A binder for this bacterial DUF309 domain-containing protein has to cover greasy side chains while satisfying the charges around them. The site, mostly helical, mixes aromatic and aliphatic residues with polar glutamines, acidic glutamates and basic lysines, so both shape and charge come into play.

Target sequence: MRLLLVNEKENISRLFHAGLGHYHSKNFFDAHEVWEELWSEYYLADRKFIQGLIQLSVSFVHLENGNVKGAKSLLKKCREKFESFSGIQRGINMKVLLESIEQVHTAYEAEDFPNDFDWDLVPVLE

Starting nanobody sequence: QVQLVESGGGLVQPGGSLRLSCVASGFTVSSYWTNWFRQAPGKEREFVAGVSKNKGRLYYADSVKGRFTVSRDDAKNTVYLQMNSLKPEDTGVYYCKRSVALSDDDLWGQGTQVTVSS

The two are predicted to dock like this:
């Protein structure tokens, strides 16, 4: 049974933008929690895109926790999700995002990784 | 062992009904998203209906809305798809799928054939 469309759209927008706020503050654990709520409570047409955002955030959570294998795995998974999209998705430029993820991937594969990872490489979601 | 097993498919005339079952083993079905997909010959799998984890919110593709009902019975660890007013375009193999946001290891059942034909 669907809820009222106006309330549903408002809740979806609220959860999405709360996740962006957490993400841009580098609160990656909180970003993934809010976006997982969105992904779990609503069957969105672009749920693969939201899943990509969850996985990108968790890649950085793993990196913060020293789980190098987990960080690399989740980056690969999010890239696979985002590759299904083009143009502007929820206000985010997909070409720029994928280029930023490639830069993170290159840093993840560097010989000295995870030492001295440049956190300015975190993709800006705009 | 973790698995999903579908049953209840068959041959039915247009306007008929079928009830599909998706029995989960090795995990608690309410802890995950469970979705029904179908695949017609020569086509990609398409979403039909789903039930969210925990709260059990129900979702339907537009093509089945009002005709199909998905439900979950936690005591039997089973998800059902009640299909009414069946049409020839509903013909296909119906799969249930367990989905997890952080994993590529989606769990699929083996599928059950539904054929709607006069």
């Amino acid at each position: 049974m669907r809820l009222l469309l106006v309330n549903e759209k408002e809740n979806i927008s609220r959860l999405f933008h709360a996740g962006l706020g957490h993400y841009h503050s580098k609160n990656f654990f909180d970003a993934h929690e809010v976006w997982e709520e969105l992904w779990s409570e609503y069957y969105l047409a672009d749920r693969k895109f939201i899943q990509g955002l969850i996985q990108l955030s968790v890649s950085f959570v793993h990196l913060e926790n020293g789980n190098v294998k987990g960080a690399k795995s989740l980056l690969k998974k999010c890239r696979e999700k985002f590759e299904s999209f083009s143009g502007i998705q929820r206000g985010i430029n997909m070409k720029v995002l994928l280029e930023s993820i490639e830069q993170v991937h290159t840093a993840y594969e560097a010989e000295d990784f995870p030492n001295d990872f440049d956190w300015d490489l975190v993709p800006v979601l705009e | 062992q973790v698995q999903l097993v579908e049953s209840g498919g068959g041959l039915v005339q247009p306007g008929g009904s079928l009830r599909l079952s998706c029995v989960a083993s090795g995990f608690t079905v309410s802890s995950y998203w469970t979705n029904w997909f179908r695949q017609a010959p020569g086509k990609e799998r398409e979403f039909v209906a789903g039930v969210s984890k925990n709260k059990g919110r129900l979702y339907y593709a537009d093509s089945v809305k009002g005709r199909f009902t998905v439900s979950r019975d936690d005591a039997k660890n089973t998800v059902y798809l009640q299909m009414n007013s069946l049409k020839p375009e509903d013909t296909g193999v119906y799969y249930c799928k367990r989905s997890v946001a952080l994993s590529d290891d989606d769990l699929w059942g083996q599928g059950t054939q539904v054929t709607v034909s006069s």

Residues are numbered sequentially along each chain, not by an antibody scheme. All structures and effects here came from a structure prediction model's assessment of the interface, and none was confirmed by experiment.

At the start, the binder's CDR1, CDR2 and framework F47 gathered around target residues S40 to Y43. Its CDR3 lay across target W39, I54 and V58 and reached K77 and K81. Each variant was built on and compared with the reference, meaning the best design so far, initially the starting nanobody.

## Variant 1: S52T/Y59P

S52T/Y59P left predicted binding about unchanged and was not kept. In CDR2, S52 had grazed target S40, while Y59 had hydrogen-bonded to the backbone of target E41 and rested on Y42 and Y43. Proline cannot supply that hydrogen bond, but the variant's pose was too uncertain to explain the tie.

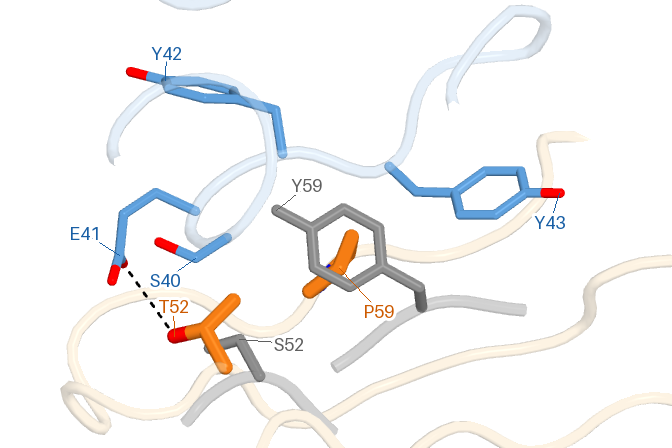
S52T/Y59P near target S40 to Y43, with old side chains in gray, new ones in orange and target residues in blue. Each close-up shows one of several predicted models, with close polar atoms joined by dashes; the discussion ignores those that don't recur across predictions.

## Variant 2: N35F

With N35F, the modelled interaction was about as strong as before. This CDR1 position went from brushing target Y43 to packing against it, and binder W33 and Y59 picked up further contacts. The extra contacts brought no net benefit, so the asparagine stayed.

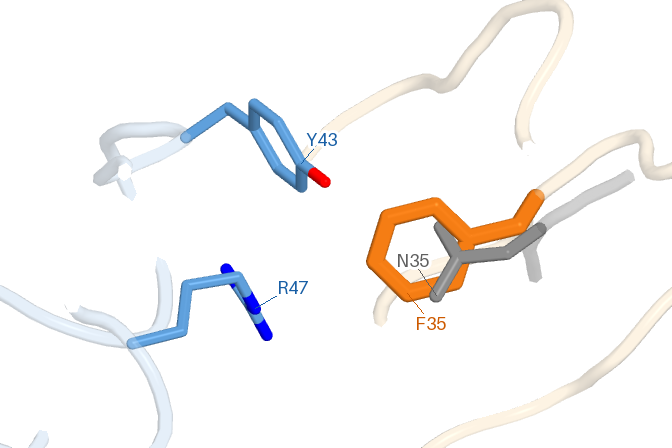
N35F with target Y43 and R47.

## Variant 3: W33M

W33M outperformed the starting design in silico and became the reference. The CDR1 tryptophan had contacted target S40 and Y43 and hydrogen-bonded to the S40 backbone. Methionine kept only Y43, which binder N35 now also packed against, and binder K53 lost its salt bridge to target E36. The lost contacts do not explain a gain, though a slimmer, flexible side chain may settle more easily beside the tyrosine.

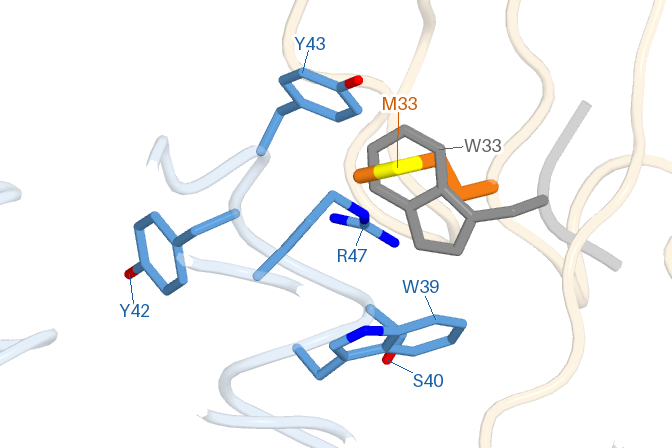
W33M with target W39, S40, Y42, Y43 and R47.

## Variant 4: D104R

D104R was far inferior by the score and was dropped. The CDR3 aspartate had formed a salt bridge with target K81 while sitting close to the like-charged E80. Reversing the charge exchanges one possible partner for another, but in this background no reliable pose emerged to show where the arginine went.

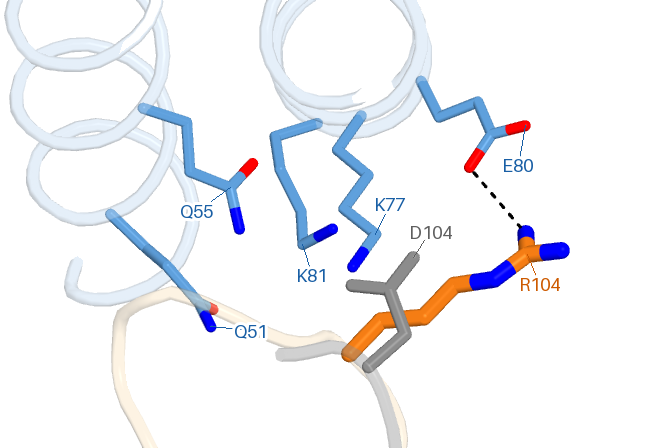
D104R with target Q51, Q55, K77, E80 and K81.

## Variant 5: S103E

Predicted binding was essentially unchanged by S103E, and the reference stood. Like the serine, the CDR3 glutamate only skimmed target Q51 and Q55, and it came near K77 without forming a salt bridge. The backbone of binder L102 gained a hydrogen bond to target K77, while binder R57 lost one to target Y42.

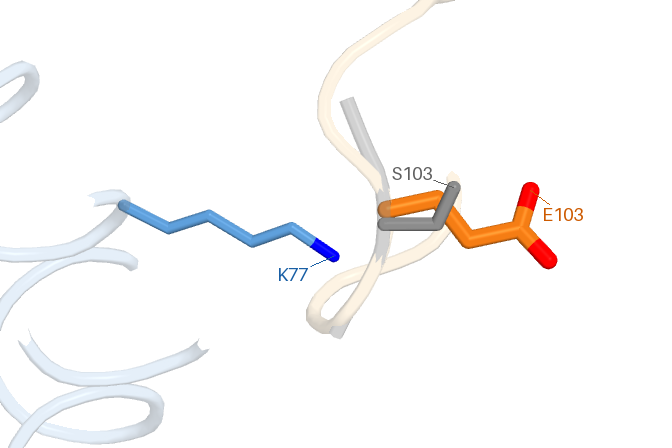
S103E with target K77.

## Variant 6: S99N/A101F

The modelled interaction became much weaker with S99N/A101F, which was discarded. In CDR3, S99 had leaned on target W39, and A101 had nestled among target E36, W39 and I54, its backbone bonded to Q51 and Q55. The variant could not be placed confidently. A phenyl ring may have overfilled the alanine's space, although the two edits could not be separated.

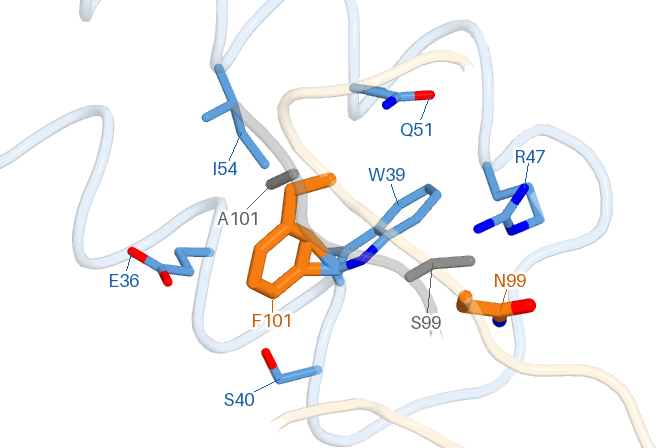
S99N/A101F with target E36, W39, S40, R47, Q51 and I54.

## Variant 7: G56A/S103E

G56A/S103E proved superior by the score, and both edits were carried forward. Neither glycine nor alanine at CDR2 position 56 touched the target steadily, but nearby binder N54 now packed on target E41 and bonded to it through its backbone. The backbones of binder E103 and L102 hydrogen-bonded to target Q51 and K77, respectively. Because S103E alone had been neutral, G56A probably contributed, perhaps by restricting the loop's flexibility, whether independently or together with the glutamate.

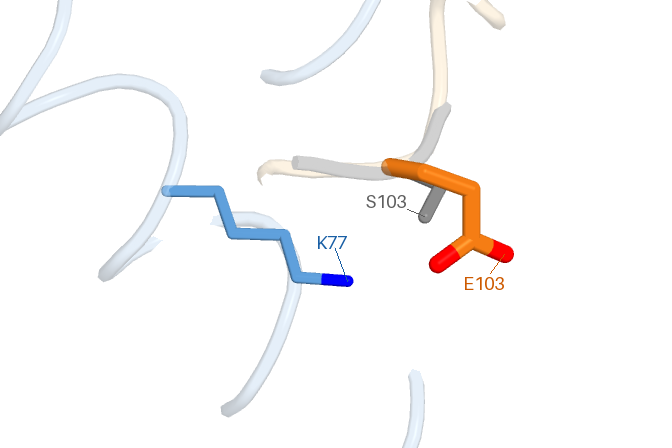
S103E with target K77.

## Variant 8: A101H

A101H sharply reduced predicted binding and was rejected. Alanine's methyl group had fitted against target E36, W39 and I54, whereas histidine yielded no dependable pose. A bulky, polar ring plausibly could not enter that space without displacing the CDR3 backbone from target Q51 and Q55.

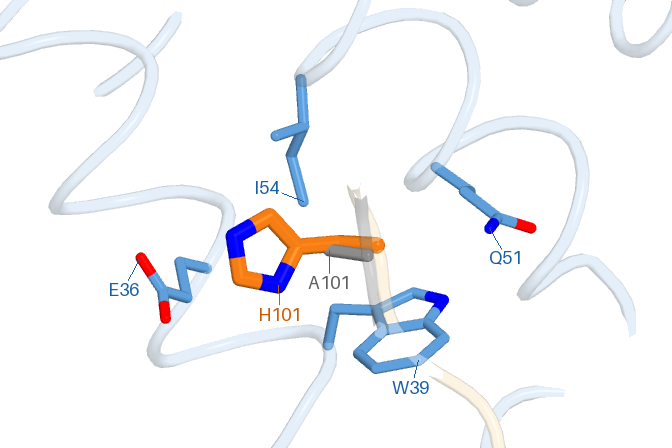
A101H with target E36, W39, Q51 and I54.

## Variant 9: S99F

S99F underperformed in silico, so serine was retained. The phenylalanine preserved the contact with target W39 and added Y43 and R47. However, binder R57 lost a salt bridge to target E8, and binder E103 lost its backbone bond to target Q51. Making room for the ring may have shifted the binder at the expense of these polar contacts.

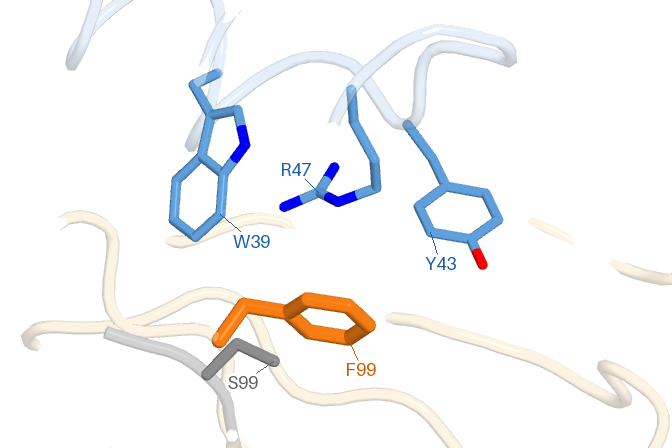
S99F with target W39, Y43 and R47.

## Variant 10: S52N/R57V

For S52N/R57V the modelled interaction was far weaker, and neither edit survived. In the reference's CDR2, S52 hydrogen-bonded to target E41, while R57 paired with target E8 and both packed on and hydrogen-bonded to Y42. Valine has neither the reach nor the charge for that role. Without a trustworthy pose or separate edits, though, the loss could not be assigned to one position.

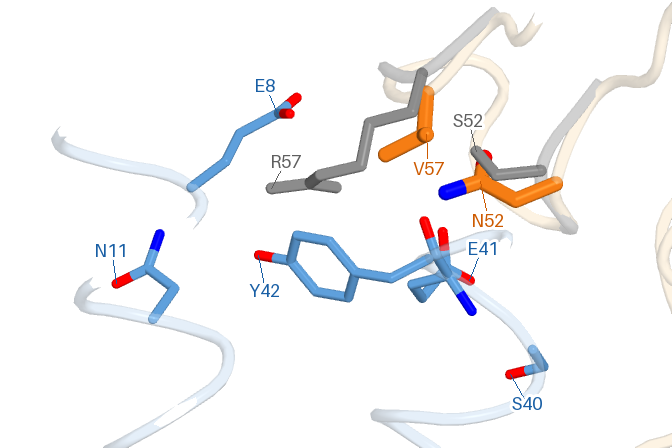
S52N/R57V laid onto the reference's pose, with target E8, N11, S40, E41 and Y42.

## Variant 11: D104R

Tried on the reference that now carried G56A/S103E, D104R improved predicted binding and was adopted. Arginine gave up the aspartate's salt bridge to target K81 but turned the repulsion with E80 into a salt bridge, still packed on K77 and bonded to K81 through its backbone. The backbone bond of binder E103 moved from target Q51 to Q55, and binder R57 let go of target E8.

The same edit had fared very poorly in variant 4. Possibly the neighboring E103 offset the added positive charge, or the intervening edits positioned the loops to accommodate it. An edit's value can depend on the sequence around it.

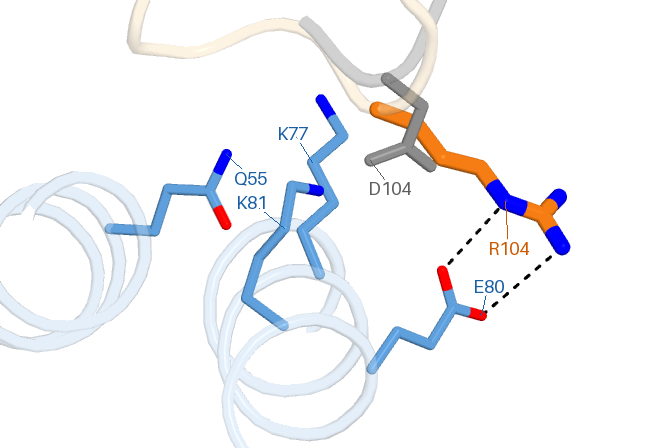
D104R with target Q55, K77, E80 and K81.

## Variant 12: R57F

R57F was markedly inferior by the score and was set aside. Phenylalanine still lay against target Y42, but it lost the arginine's hydrogen bond to that residue and its salt bridge, at this stage with target E41. Binder E103 also lost its bond to target Q55. Packing alone apparently could not replace a charged hydrogen-bond donor on this acidic edge.

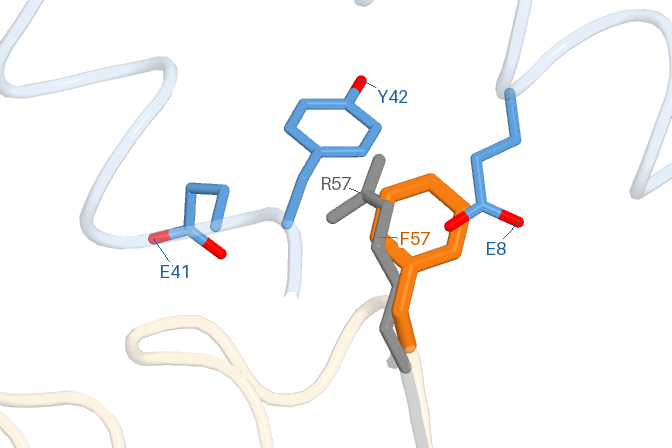
R57F with target E8, E41 and Y42.

## Variant 13: A101M

Predicted binding fell steeply with A101M, leaving the reference in place. The alanine's fit against target E36, W39 and I54 gave way to an uncertain pose. Since flexible, nonpolar methionine fared as poorly as histidine, size was the likeliest limit here.

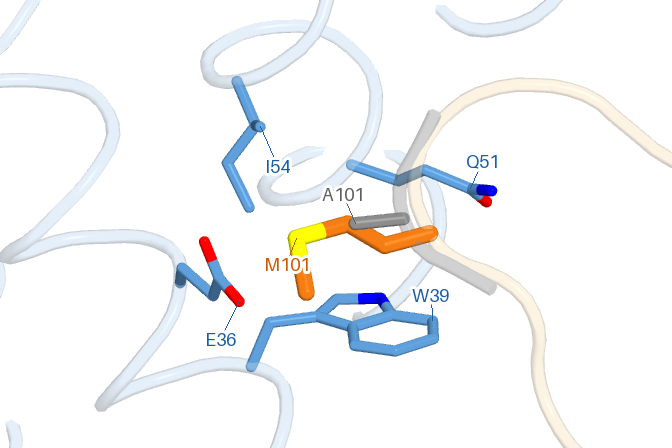
A101M with target E36, W39, Q51 and I54.

## Variant 14: L102H/R104K

L102H/R104K underperformed by a wide margin in silico and was not retained. Leucine had covered target V58 and L74, with its backbone bonded to K77. Histidine kept V58 but moved toward target I54 and hydrogen-bonded to E36. Lysine, though still positive, made no salt bridge to target E80 and only grazed K77. Binder R57 regained target E8, but binder E103 lost target Q55. This stretch of CDR3 seems to have slipped, and either edit could have been responsible.

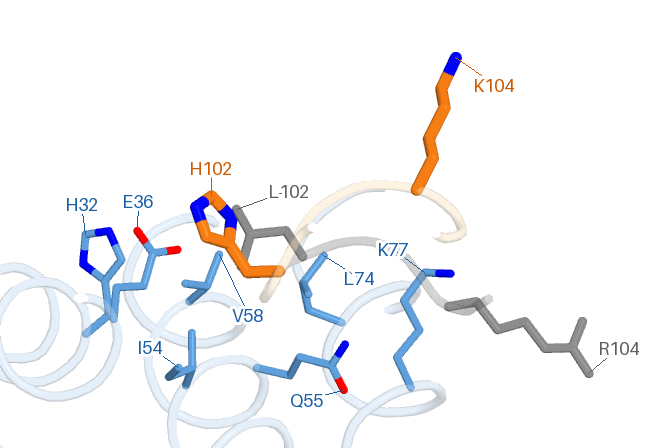
L102H/R104K with target H32, E36, I54, Q55, V58, L74 and K77.

## Variant 15: M33F/Y59I

The modelled interaction weakened with M33F/Y59I, and both edits were dropped. Methionine had by now packed on target Y42 and Y43, whereas phenylalanine met target R47 instead, and binder N35 lost touch with Y43. Isoleucine stayed on both tyrosines but lacked Y59's hydrogen bonds to the target backbone at E41 and Y43. Either change might account for the decline.

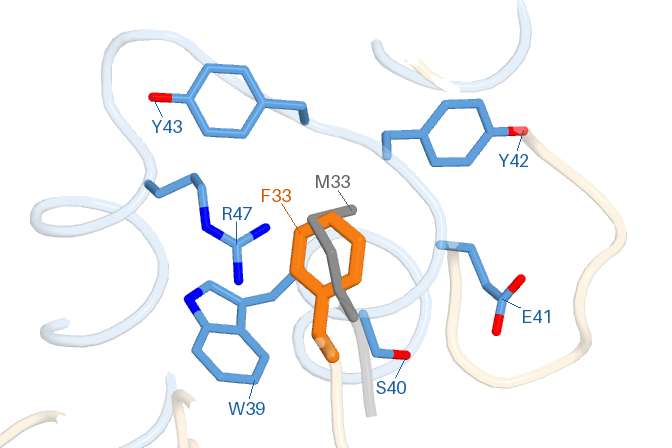
M33F with target W39, S40, E41, Y42, Y43 and R47.

## Variant 16: K55G

K55G was superior by the score and became the reference. The CDR2 lysine had touched target E41 in the starting design but no longer made a steady contact, and glycine made none either. Contacts therefore did not explain the gain. Glycine may have eased the turn of the loop.

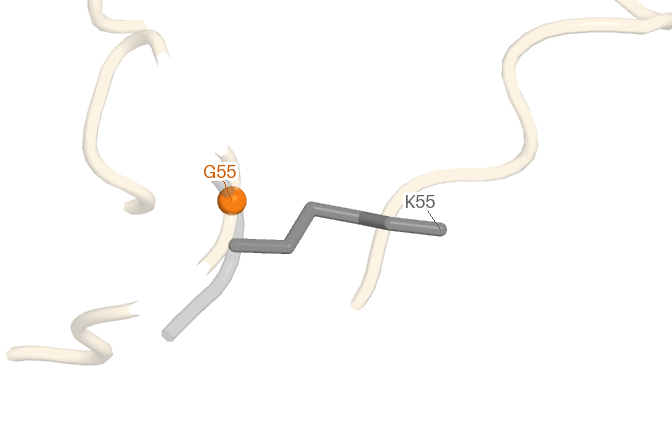
K55G, with no target residue close enough to be drawn.

## What the target wants

The best design overall carried W33M/K55G/G56A/S103E/D104R. It had a confidently modelled interface and far outperformed the starting nanobody in silico.

Final sequence: QVQLVESGGGLVQPGGSLRLSCVASGFTVSSYMTNWFRQAPGKEREFVAGVSKNGARLYYADSVKGRFTVSRDDAKNTVYLQMNSLKPEDTGVYYCKRSVALERDDLWGQGTQVTVSS

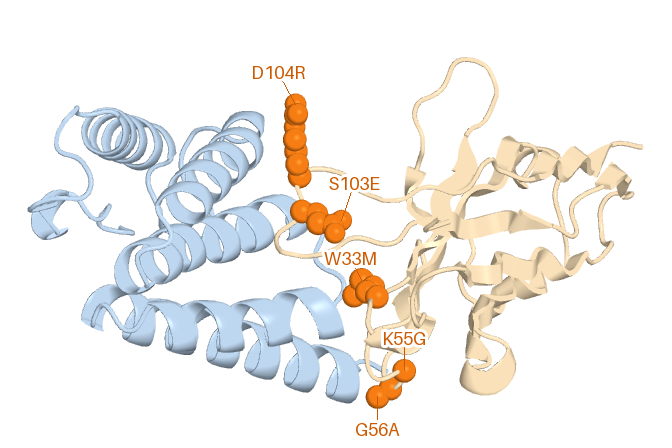
The final complex, with the target in pale blue, the binder in pale orange and side chains that differ from the start as orange spheres.

In CDR3, the predictions favor a small residue at 101, where alanine fitted against target E36, W39 and I54, and serine over phenylalanine at 99. The backbone of binder residues 100 to 103 bonded to target Q51, Q55 and K77. Leucine at 102 covered target V58 and L74, and arginine at 104 paired with target E80, although it helped only once G56A/S103E was present.

Around target Y42 and Y43, the predictions favor flexible, nonpolar methionine at binder position 33 and a positive hydrogen-bond donor at 57, with Y59, N35 and F47 completing the packing. Binder residues 52 to 54 supplied hydrogen bonds to target E41, while glycine at 55 and alanine at 56 may have helped through loop shape.

The modelled results argue against bulk at 101, a large ring at 99 and nonpolar replacements for R57. They also caution against adding contacts for their own sake, since the extra packing at 35 and 99 brought no predicted benefit.